Sequence changes in a minibinder for a VapC toxin family PIN domain ribonuclease

The target was a VapC toxin family PIN domain ribonuclease from Bacteroidota.

Target sequence: MNGNSYLLDTNTILYVLQGNRQIAEMINEKDLFVSFITELELLGYKNIAENDRIKIENFLSECTIVDINPIIKANTIEIRRKYGVKLPDAIVAGTALFLEIPLITADKGFNKMEEIRLILAEIQ

Starting binder sequence: QFPFSSSSLFSPSQRRALRILRSWYGELIEEALREGDEEEARELAEEYREVSRAIREADEEARRAQ

This is the structural model for those sequences.
């Protein structure tokens, strides 16, 4: 049951909220998942305008927020050790592995991670 | 780039997640030091400090909102 489910990272969500139609079409009517770290990044954004915060909260209310668990922690540590990425990115990748769903991202830094299924979004 | 900001009001569960994240950074710092990886330990310490700042600010905002 994973063909209609996607994990989104922080920048992908921001691109959608800023009007990126390619990503919006890709995720339309899909089951969307977001890591707890992505939620914290979006809501912790410095000097966020009230209108932008409302947009973020509305978007997240339609997603499943994936909480911390021991399997994600183990995946995260292994990925960070293997690829040397920063912890937030390792958490996102570790979450994708836990859920066994693709990650949609514009960050080419995820390409080197052999364990995850990646859908690379192109930003115009 | 990846800011945790004092202008954010986090829920109790989100504040708990910040403390767990800080705990993970602490564990990784200890491991990096045991392995002699000083560059890794420095990077992790910087991230740990950012999370610690976010926790302090979130706790202060929660107190103001009571």
């Amino acid at each position: 049951m994973n063909g209609n489910s996607y994990l989104l990272d922080t920048n992908t969500i921001l691109y959608v909220l800023q009007g990126n139609r390619q990503i919006a079409e890709m995720i339309n009517e899909k089951d969307l998942f977001v890591s707890f770290i992505t939620e914290l990044e979006l809501l912790g954004y410095k000097n966020i305008a009230e209108n932008d915060r409302i947009k973020i909260e509305n978007f997240l209310s339609e997603c499943t927020i994936v909480d911390i668990n021991p399997i994600i922690k183990a995946n995260t540590i292994e990925i960070r050790r293997k690829y040397g990425v920063k912890l937030p990115d390792a958490i996102v990748a570790g979450t994708a592995l836990f859920l066994e769903i693709p990650l949609i991202t514009a960050d080419k830094g995820f390409n080197k991670m052999e364990e995850i299924r990646l859908i690379l979004a192109e930003i115009q | 780039q990846f800011p945790f900001s004092s202008s954010s009001l986090f829920s109790p569960s989100q504040r708990r997640a910040l403390r767990i994240l800080r705990s993970w950074y602490g564990e990784l710092i200890e491991e990096a030091l045991r392995e002699g990886d000083e560059e890794e330990a420095r990077e992790l310490a910087e991230e740990y400090r950012e999370v610690s700042r976010a926790i302090r600010e979130a706790d202060e905002e929660a107190r103001r909102a009571q």

All structures and all gains, losses and unchanged outcomes described here were computed, not measured.

Round 1. The replacement L28K, in helix 2 of the binder, made predicted affinity much lower. Leu28 had rested against target Leu87, whereas the lysine variant could not be placed reliably on the target. A charged side chain probably suited this hydrophobic contact poorly, particularly with the positively charged target Arg80 nearby. The starting design remained the incumbent.

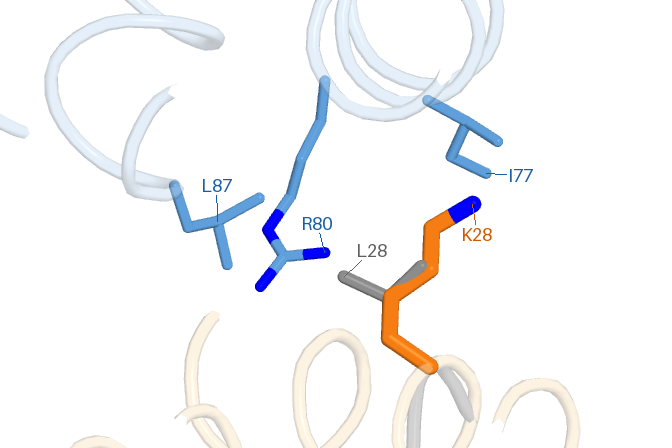
L28K near target Ile77, Arg80 and Leu87, with the old side chain in gray, the new one in orange and target residues in blue. Here and below, any dashes link polar atoms that lie close in one sampled model; the description keeps to bonds found in a majority of the models.

Round 2. With F4L, S8E, F10Y and E27Q, computed binding went down sharply, and the variant was discarded. In the binder's loops, Phe4 had contacted target Leu40, and Phe10 had covered target Leu40, Leu43 and Gly44. Binder Ser8 had grazed target Arg53, and binder Glu27 had formed a salt bridge with target Lys73. No dependable complex emerged. Neutralizing Glu27 or adding a hydroxyl to the Phe10 ring could each have been costly.

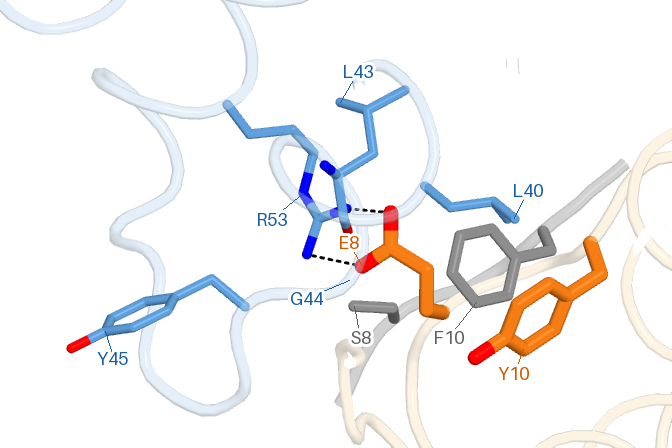
F10Y and S8E beside target Leu40, Leu43, Gly44, Tyr45 and Arg53.

Round 3. F2N was predicted to improve binding, and this variant became the incumbent. Phe2, in the binder's N-terminal loop, had lain against target Glu41, while Asn2 made no lasting contact. Binder Phe10 also lost its contact with target Gly44. The contacts did not explain the gain, although a small polar residue may have suited this loop position better than an aromatic ring.

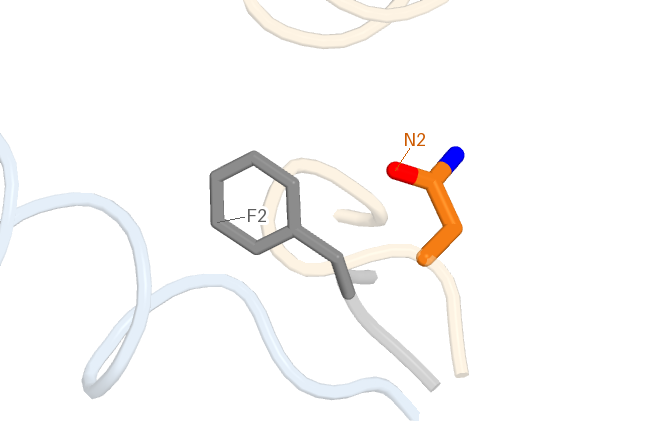
F2N, with no target residue close enough to be drawn.

Round 4. Q1D, F10H and Y25A together gave a far lower predicted affinity and were not kept. Binder Gln1 had been free of the target, but binder Phe10 had met target Leu40 and Leu43, and Tyr25 in helix 2 had met target Leu87. The variant's binding mode was unresolved. A more polar ring at position 10 and a missing ring at position 25 plausibly weakened separate hydrophobic contacts.

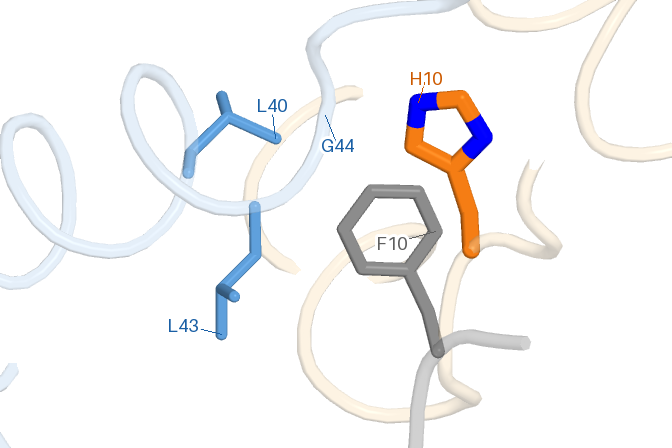
F10H beside target Leu40, Leu43 and Gly44.

Round 5. The set F10L, E40I and E43Y was predicted to impair binding severely, so the incumbent stood. Binder Leu10 only brushed target Leu43 and Arg53, where phenylalanine had sat firmly on Leu40 and Leu43. In helix 3, isoleucine could not maintain the salt bridge from binder Glu40 to target Arg80. Binder Trp24 also lost target Leu87. A new contact between binder Tyr43 and target Lys86 apparently did not compensate.

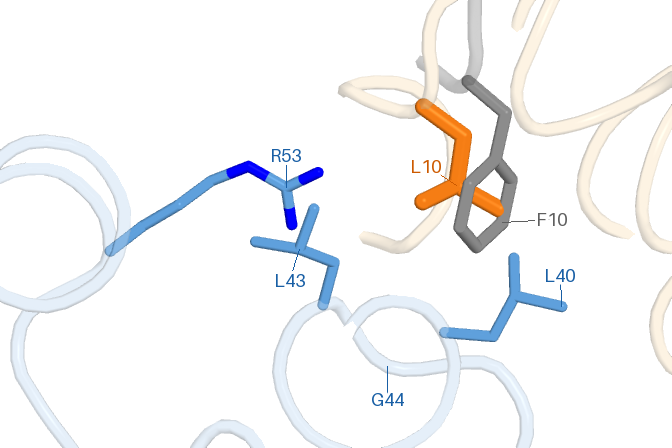
F10L with target Leu40, Leu43, Gly44 and Arg53.

Round 6. Computed binding went far down with N2W, L18I and E40D, and the set was dropped. Binder Trp2 found no partner, Ile18 still met target Leu40, and Asp40 kept the bridge to target Arg80. The binder shifted, however: its Leu9 lost a backbone hydrogen bond to target Arg53, and its Leu28 lost contact with Arg80. Binder Leu44 gained Arg80, and binder Glu47 reached target Lys86 and the Leu87 backbone. The loss could not be assigned to one replacement.

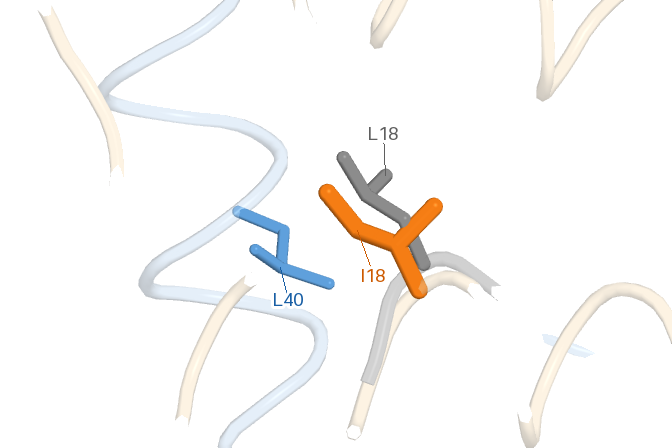
L18I next to target Leu40.

Round 7. Predicted affinity was higher with F4Y, A17R, W24F and E31M, and all four were carried forward. In helix 2, Ala17 had scarcely reached target Phe36 and Leu40. Arg17 lay against both and formed salt bridges with target Glu39 and Asp67, a good match for its aliphatic stem and charged tip. Binder Phe24 kept the tryptophan's contacts with target Ile68, Lys73, Thr76, Leu87 and Ile91 and added Ile77, which binder Met31 also reached, unlike the earlier glutamate. Position 4 had no stable contact before or after. Elsewhere, binder Glu35 gained a bridge to target Arg81, while binder Phe10 lost target Leu40 and binder Leu28 lost target Arg80. Individual contributions were not separated.

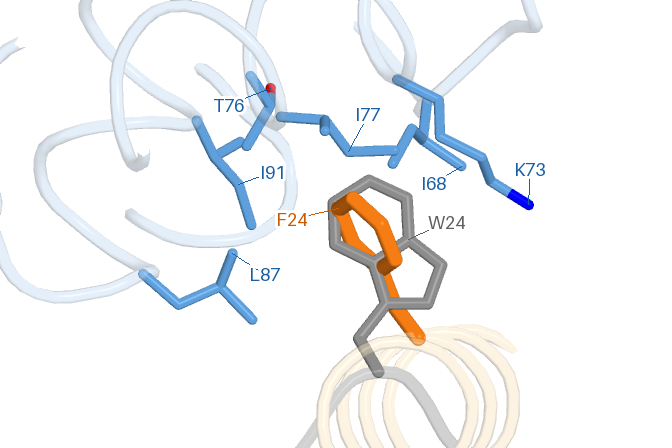
W24F among target Ile68, Lys73, Thr76, Ile77, Leu87 and Ile91.

Round 8. Q14R, E27R and E50K lowered predicted affinity greatly and were rejected. In helix 2, Gln14 had hydrogen-bonded to target Glu39, and Glu27 had paired with target Lys73. Binder Glu50 had no regular partner. The variant's position on the target was uncertain. All three replacements made the binder more positive, and arginine at position 27 would be expected to repel Lys73.

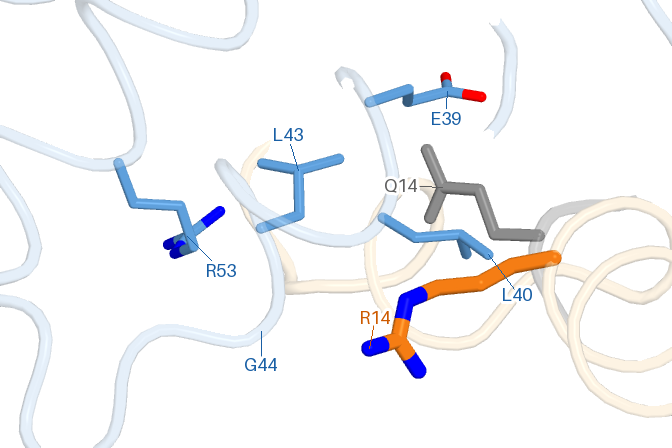
Q14R near target Glu39, Leu40, Leu43, Gly44 and Arg53.

Round 9. The combination S8W, F10D, R17V and M31D was predicted to impair binding heavily and was set aside. No reliable complex was obtained. Aspartates replaced binder Phe10 and Met31, which had contacted target Leu43 and Gly44, and target Ile77, respectively, so charges probably faced nonpolar surfaces. Binder Val17 could not reproduce the arginine's salt bridges, and a bulky tryptophan replaced binder Ser8, which had only skimmed target Arg53.

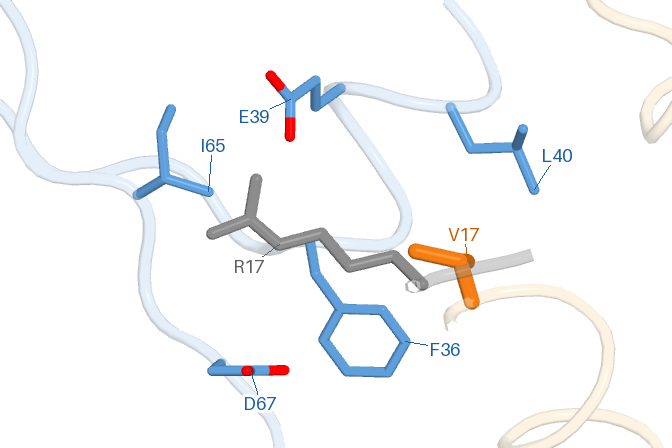
R17V with target Phe36, Glu39, Leu40, Ile65 and Asp67.

Round 10. After F10T, E47W and E50M, computed binding went down steeply, leaving the incumbent in place. None of the new residues engaged the target consistently. Threonine was probably too short to cover target Leu43 and Gly44 as binder Phe10 had, and tryptophan removed the salt bridge from Glu47 in helix 3 to target Lys86. Binder Gln14 also lost its hold on target Glu39.

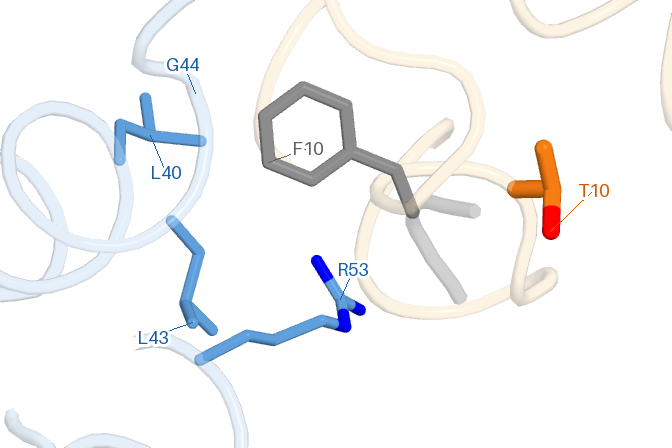
F10T near target Leu40, Leu43, Gly44 and Arg53.

Round 11. Computed binding went up with S6G and E40D, which both entered the incumbent. Ser6 in helix 1 had made no persistent contact, whereas Gly6 formed a backbone-to-backbone hydrogen bond with target Gly44. Glycine's flexibility may have allowed the closer approach. Binder Asp40 retained the bridge to target Arg80, and its presence here suggested that it had not been the sole cause of the loss in round 6.

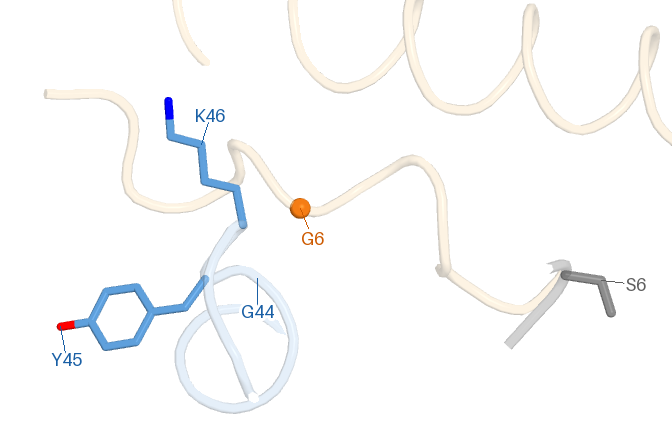
S6G beside target Gly44, Tyr45 and Lys46.

Round 12. S7T left predicted affinity about the same and was not adopted. Serine and threonine at this helix 1 position both made only marginal contact with target Gly44, so the added methyl group apparently had little to interact with.

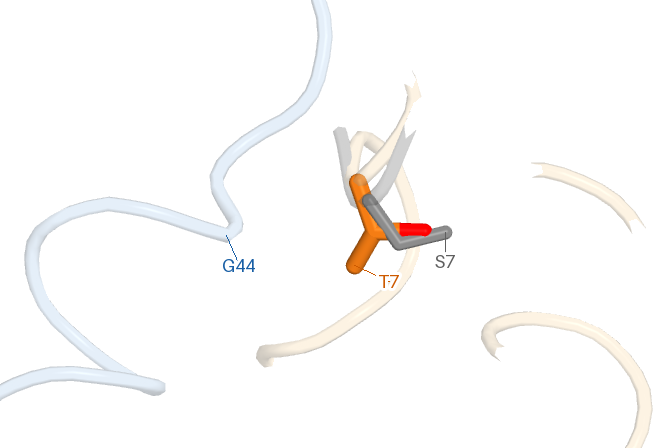
S7T next to target Gly44.

Round 13. Predicted affinity was much lower with S5Q, L9H and F24G, and none was retained. Binder Phe24 had filled the largely hydrophobic site around target Ile68, Ile77, Leu87 and Ile91, while glycine kept only a trace of contact with Leu87. Emptying this site was the likeliest cause. In helix 1, Gln5 lacked the serine's hydrogen bond to the target Lys46 backbone, and His9 lost the leucine's slight contact with target Arg53. Binder Gln14 and Ile20 gained contacts with target Leu40 and Ile68, respectively.

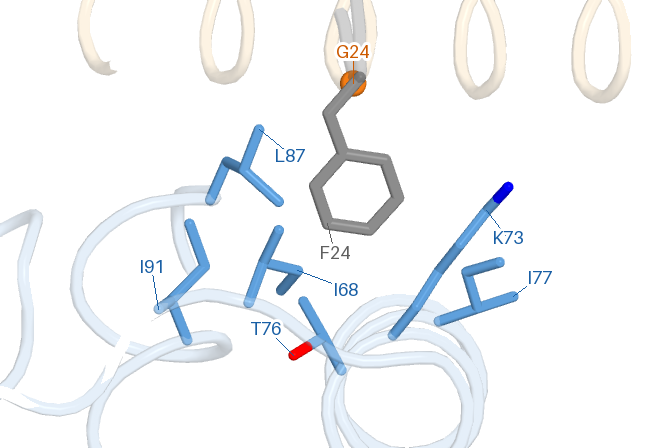
F24G among target Ile68, Lys73, Thr76, Ile77, Leu87 and Ile91.

Round 14. L21I and Y25A, both in helix 2, were predicted to impair binding greatly and were discarded. Binder Ile21 kept the leucine's contact with target Ile37 and added Phe36, but binder Ala25 hardly reached target Leu87, which the tyrosine had covered. Binder Phe24 lost target Ile91, and binder Arg17 lost target Leu40, which binder Gln14 gained. As in round 4, removal of the Tyr25 ring was a plausible but unisolated cause.

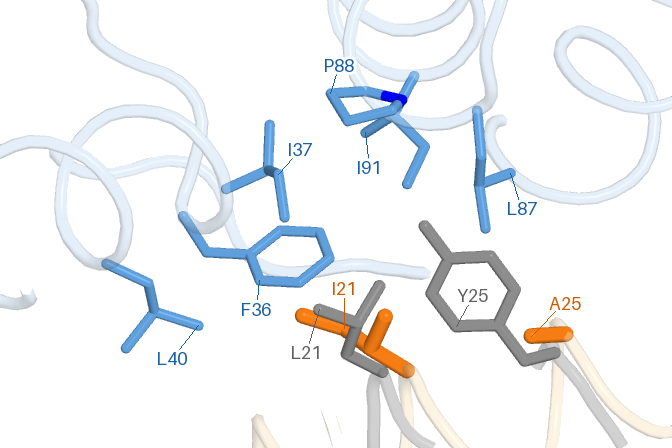
L21I and Y25A with target Phe36, Ile37, Leu40, Leu87, Pro88 and Ile91.

Round 15. Computed binding was essentially unchanged by Q1N, and the incumbent kept Gln1. Neither amide side chain at the binder's N-terminus had a lasting target contact, consistent with a position outside the interface.

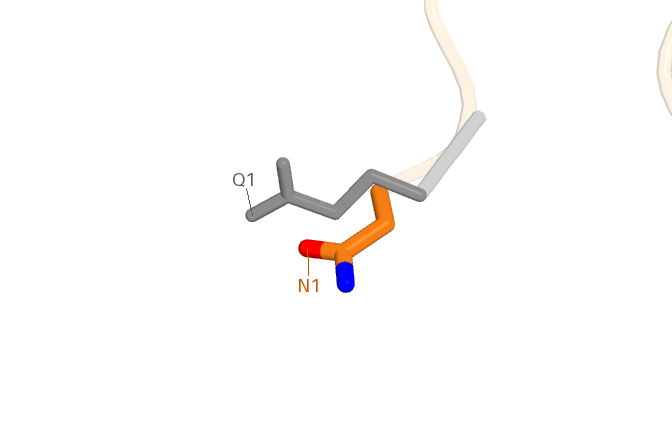
Q1N, with no target residue near enough to be shown.

Round 16. S5A, E47D and I55V were predicted to improve binding and produced a new incumbent. In helix 3, Glu47 had by then only a weak contact with target Lys86, whereas the shorter Asp47 formed a salt bridge. Binder Ala5 kept the backbone hydrogen bond to target Gly44 and the contact with Lys46, giving up the serine's hydrogen bond to the Lys46 backbone. Binder Tyr4 gained target Glu41, and position 55 stayed clear of the target. The salt bridge may have contributed, but it was not tested alone.

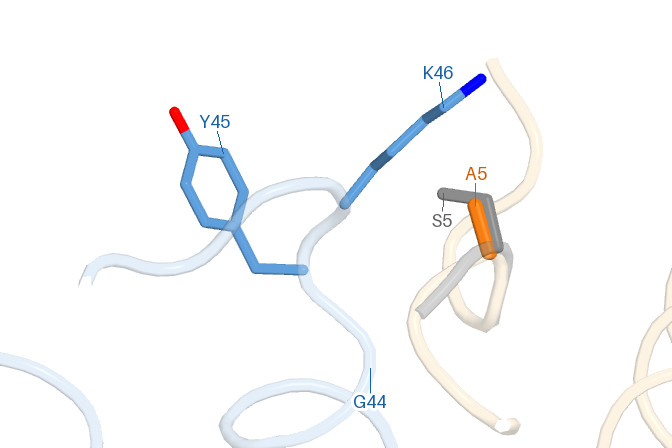
S5A beside target Gly44, Tyr45 and Lys46.

Round 17. With Y4K and L18I, predicted affinity fell far below that of the incumbent, which was retained. Binder Tyr4 had spanned target Ile37, Leu40 and Glu41, but lysine made no stable contact. Binder Ala5 and Gly6 lost their hydrogen bonds to target Gly44, suggesting that the ring had held this segment in place. Binder Ile18 still met target Leu40, and binder Arg17 gained packing against target Ile65 and Asp67. L18I had also accompanied the loss in round 6, so it may have shared responsibility.

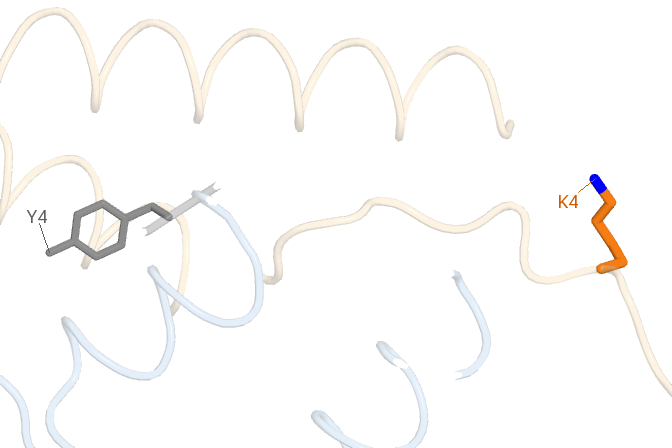
Y4K, with no target residue within drawing distance.

Round 18. R17H alone made computed binding go down and was not kept. Binder His17 still lay against target Phe36 and Leu40 and hydrogen-bonded to Asp67, but the salt bridges to Glu39 and Asp67 were gone. Binder Tyr4 and Ala5 also lost contacts. The arginine's charge and reach therefore appeared to matter beyond its packing.

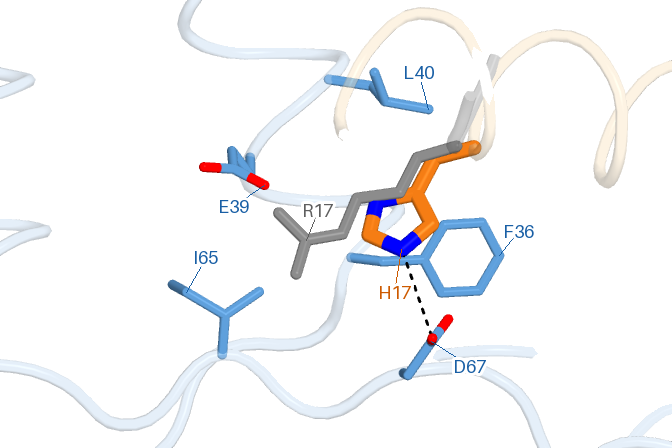
R17H with target Phe36, Glu39, Leu40, Ile65 and Asp67.

Round 19. F10L, L21M and L44F gave a much lower predicted affinity and were rejected. Binder Leu10 lost the phenylalanine's contacts with target Leu40, Leu43 and Gly44. Binder Met21 extended from target Ile37 to Phe36 and Ile91, and binder Phe44 stayed against target Arg80. The N-terminal segment rearranged: Pro3 and Ser8 gained contacts, while Tyr4 lost target Leu40 and Glu41 and Ala5 lost its bond to Gly44. As in round 5, leucine seemed a poor substitute for the ring at position 10.

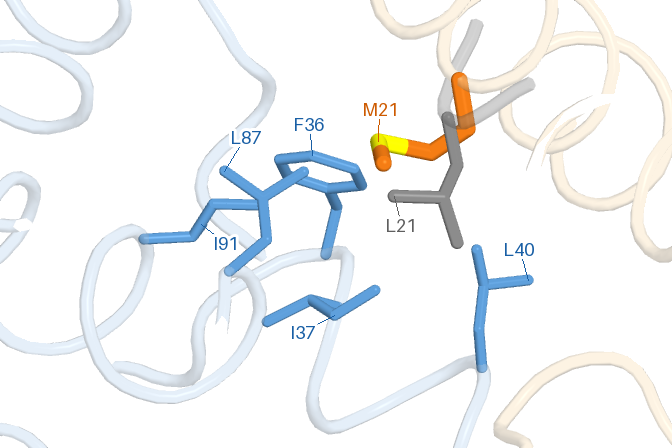
L21M among target Phe36, Ile37, Leu40, Leu87 and Ile91.

The best design was the incumbent from round 16, carrying F2N, F4Y, S5A, S6G, A17R, W24F, E31M, E40D, E47D and I55V. Its predicted affinity was far higher than that of the starting design, and its interface was modelled with confidence.

Final binder sequence: QNPYAGSSLFSPSQRRRLRILRSFYGELIEMALREGDEEDARELAEDYREVSRAVREADEEARRAQ

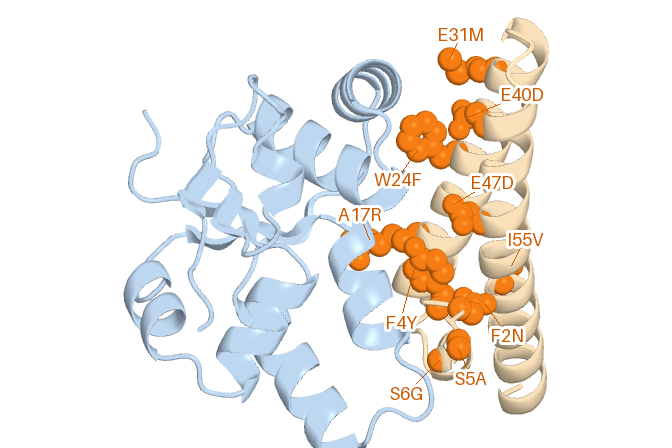
The final complex, with the target in pale blue, the binder in pale orange and side chains that differ from the start as orange spheres.

The predictions favored a binder that covered two hydrophobic regions of the target. Binder Tyr4, Phe10, Leu18 and Leu21 covered the helix bearing target Ile37, Leu40 and Leu43, with small residues at binder positions 5 and 6 hydrogen-bonding through their backbones to target Gly44. Binder Phe24, Tyr25, Leu28 and Met31 supplied aromatic and aliphatic side chains to the region around target Ile77, Leu87 and Ile91. Around these regions, the predictions favored binder Arg17 against target Glu39 and Asp67, binder Gln14 against Glu39, and acidic residues at binder positions 27, 35, 40 and 47 against target Lys73, Arg81, Arg80 and Lys86, respectively.

The clearest replacements to avoid were lysine at binder position 28 and histidine at position 17, each tested alone. Every variant that replaced Phe10, removed the ring at position 4, 24 or 25, put isoleucine at position 18, or removed the acid at position 27, 40 or 47 also had much lower predicted affinity, although always alongside other replacements. Binder positions 1 and 7 tolerated conservative changes, and position 2 favored asparagine over phenylalanine.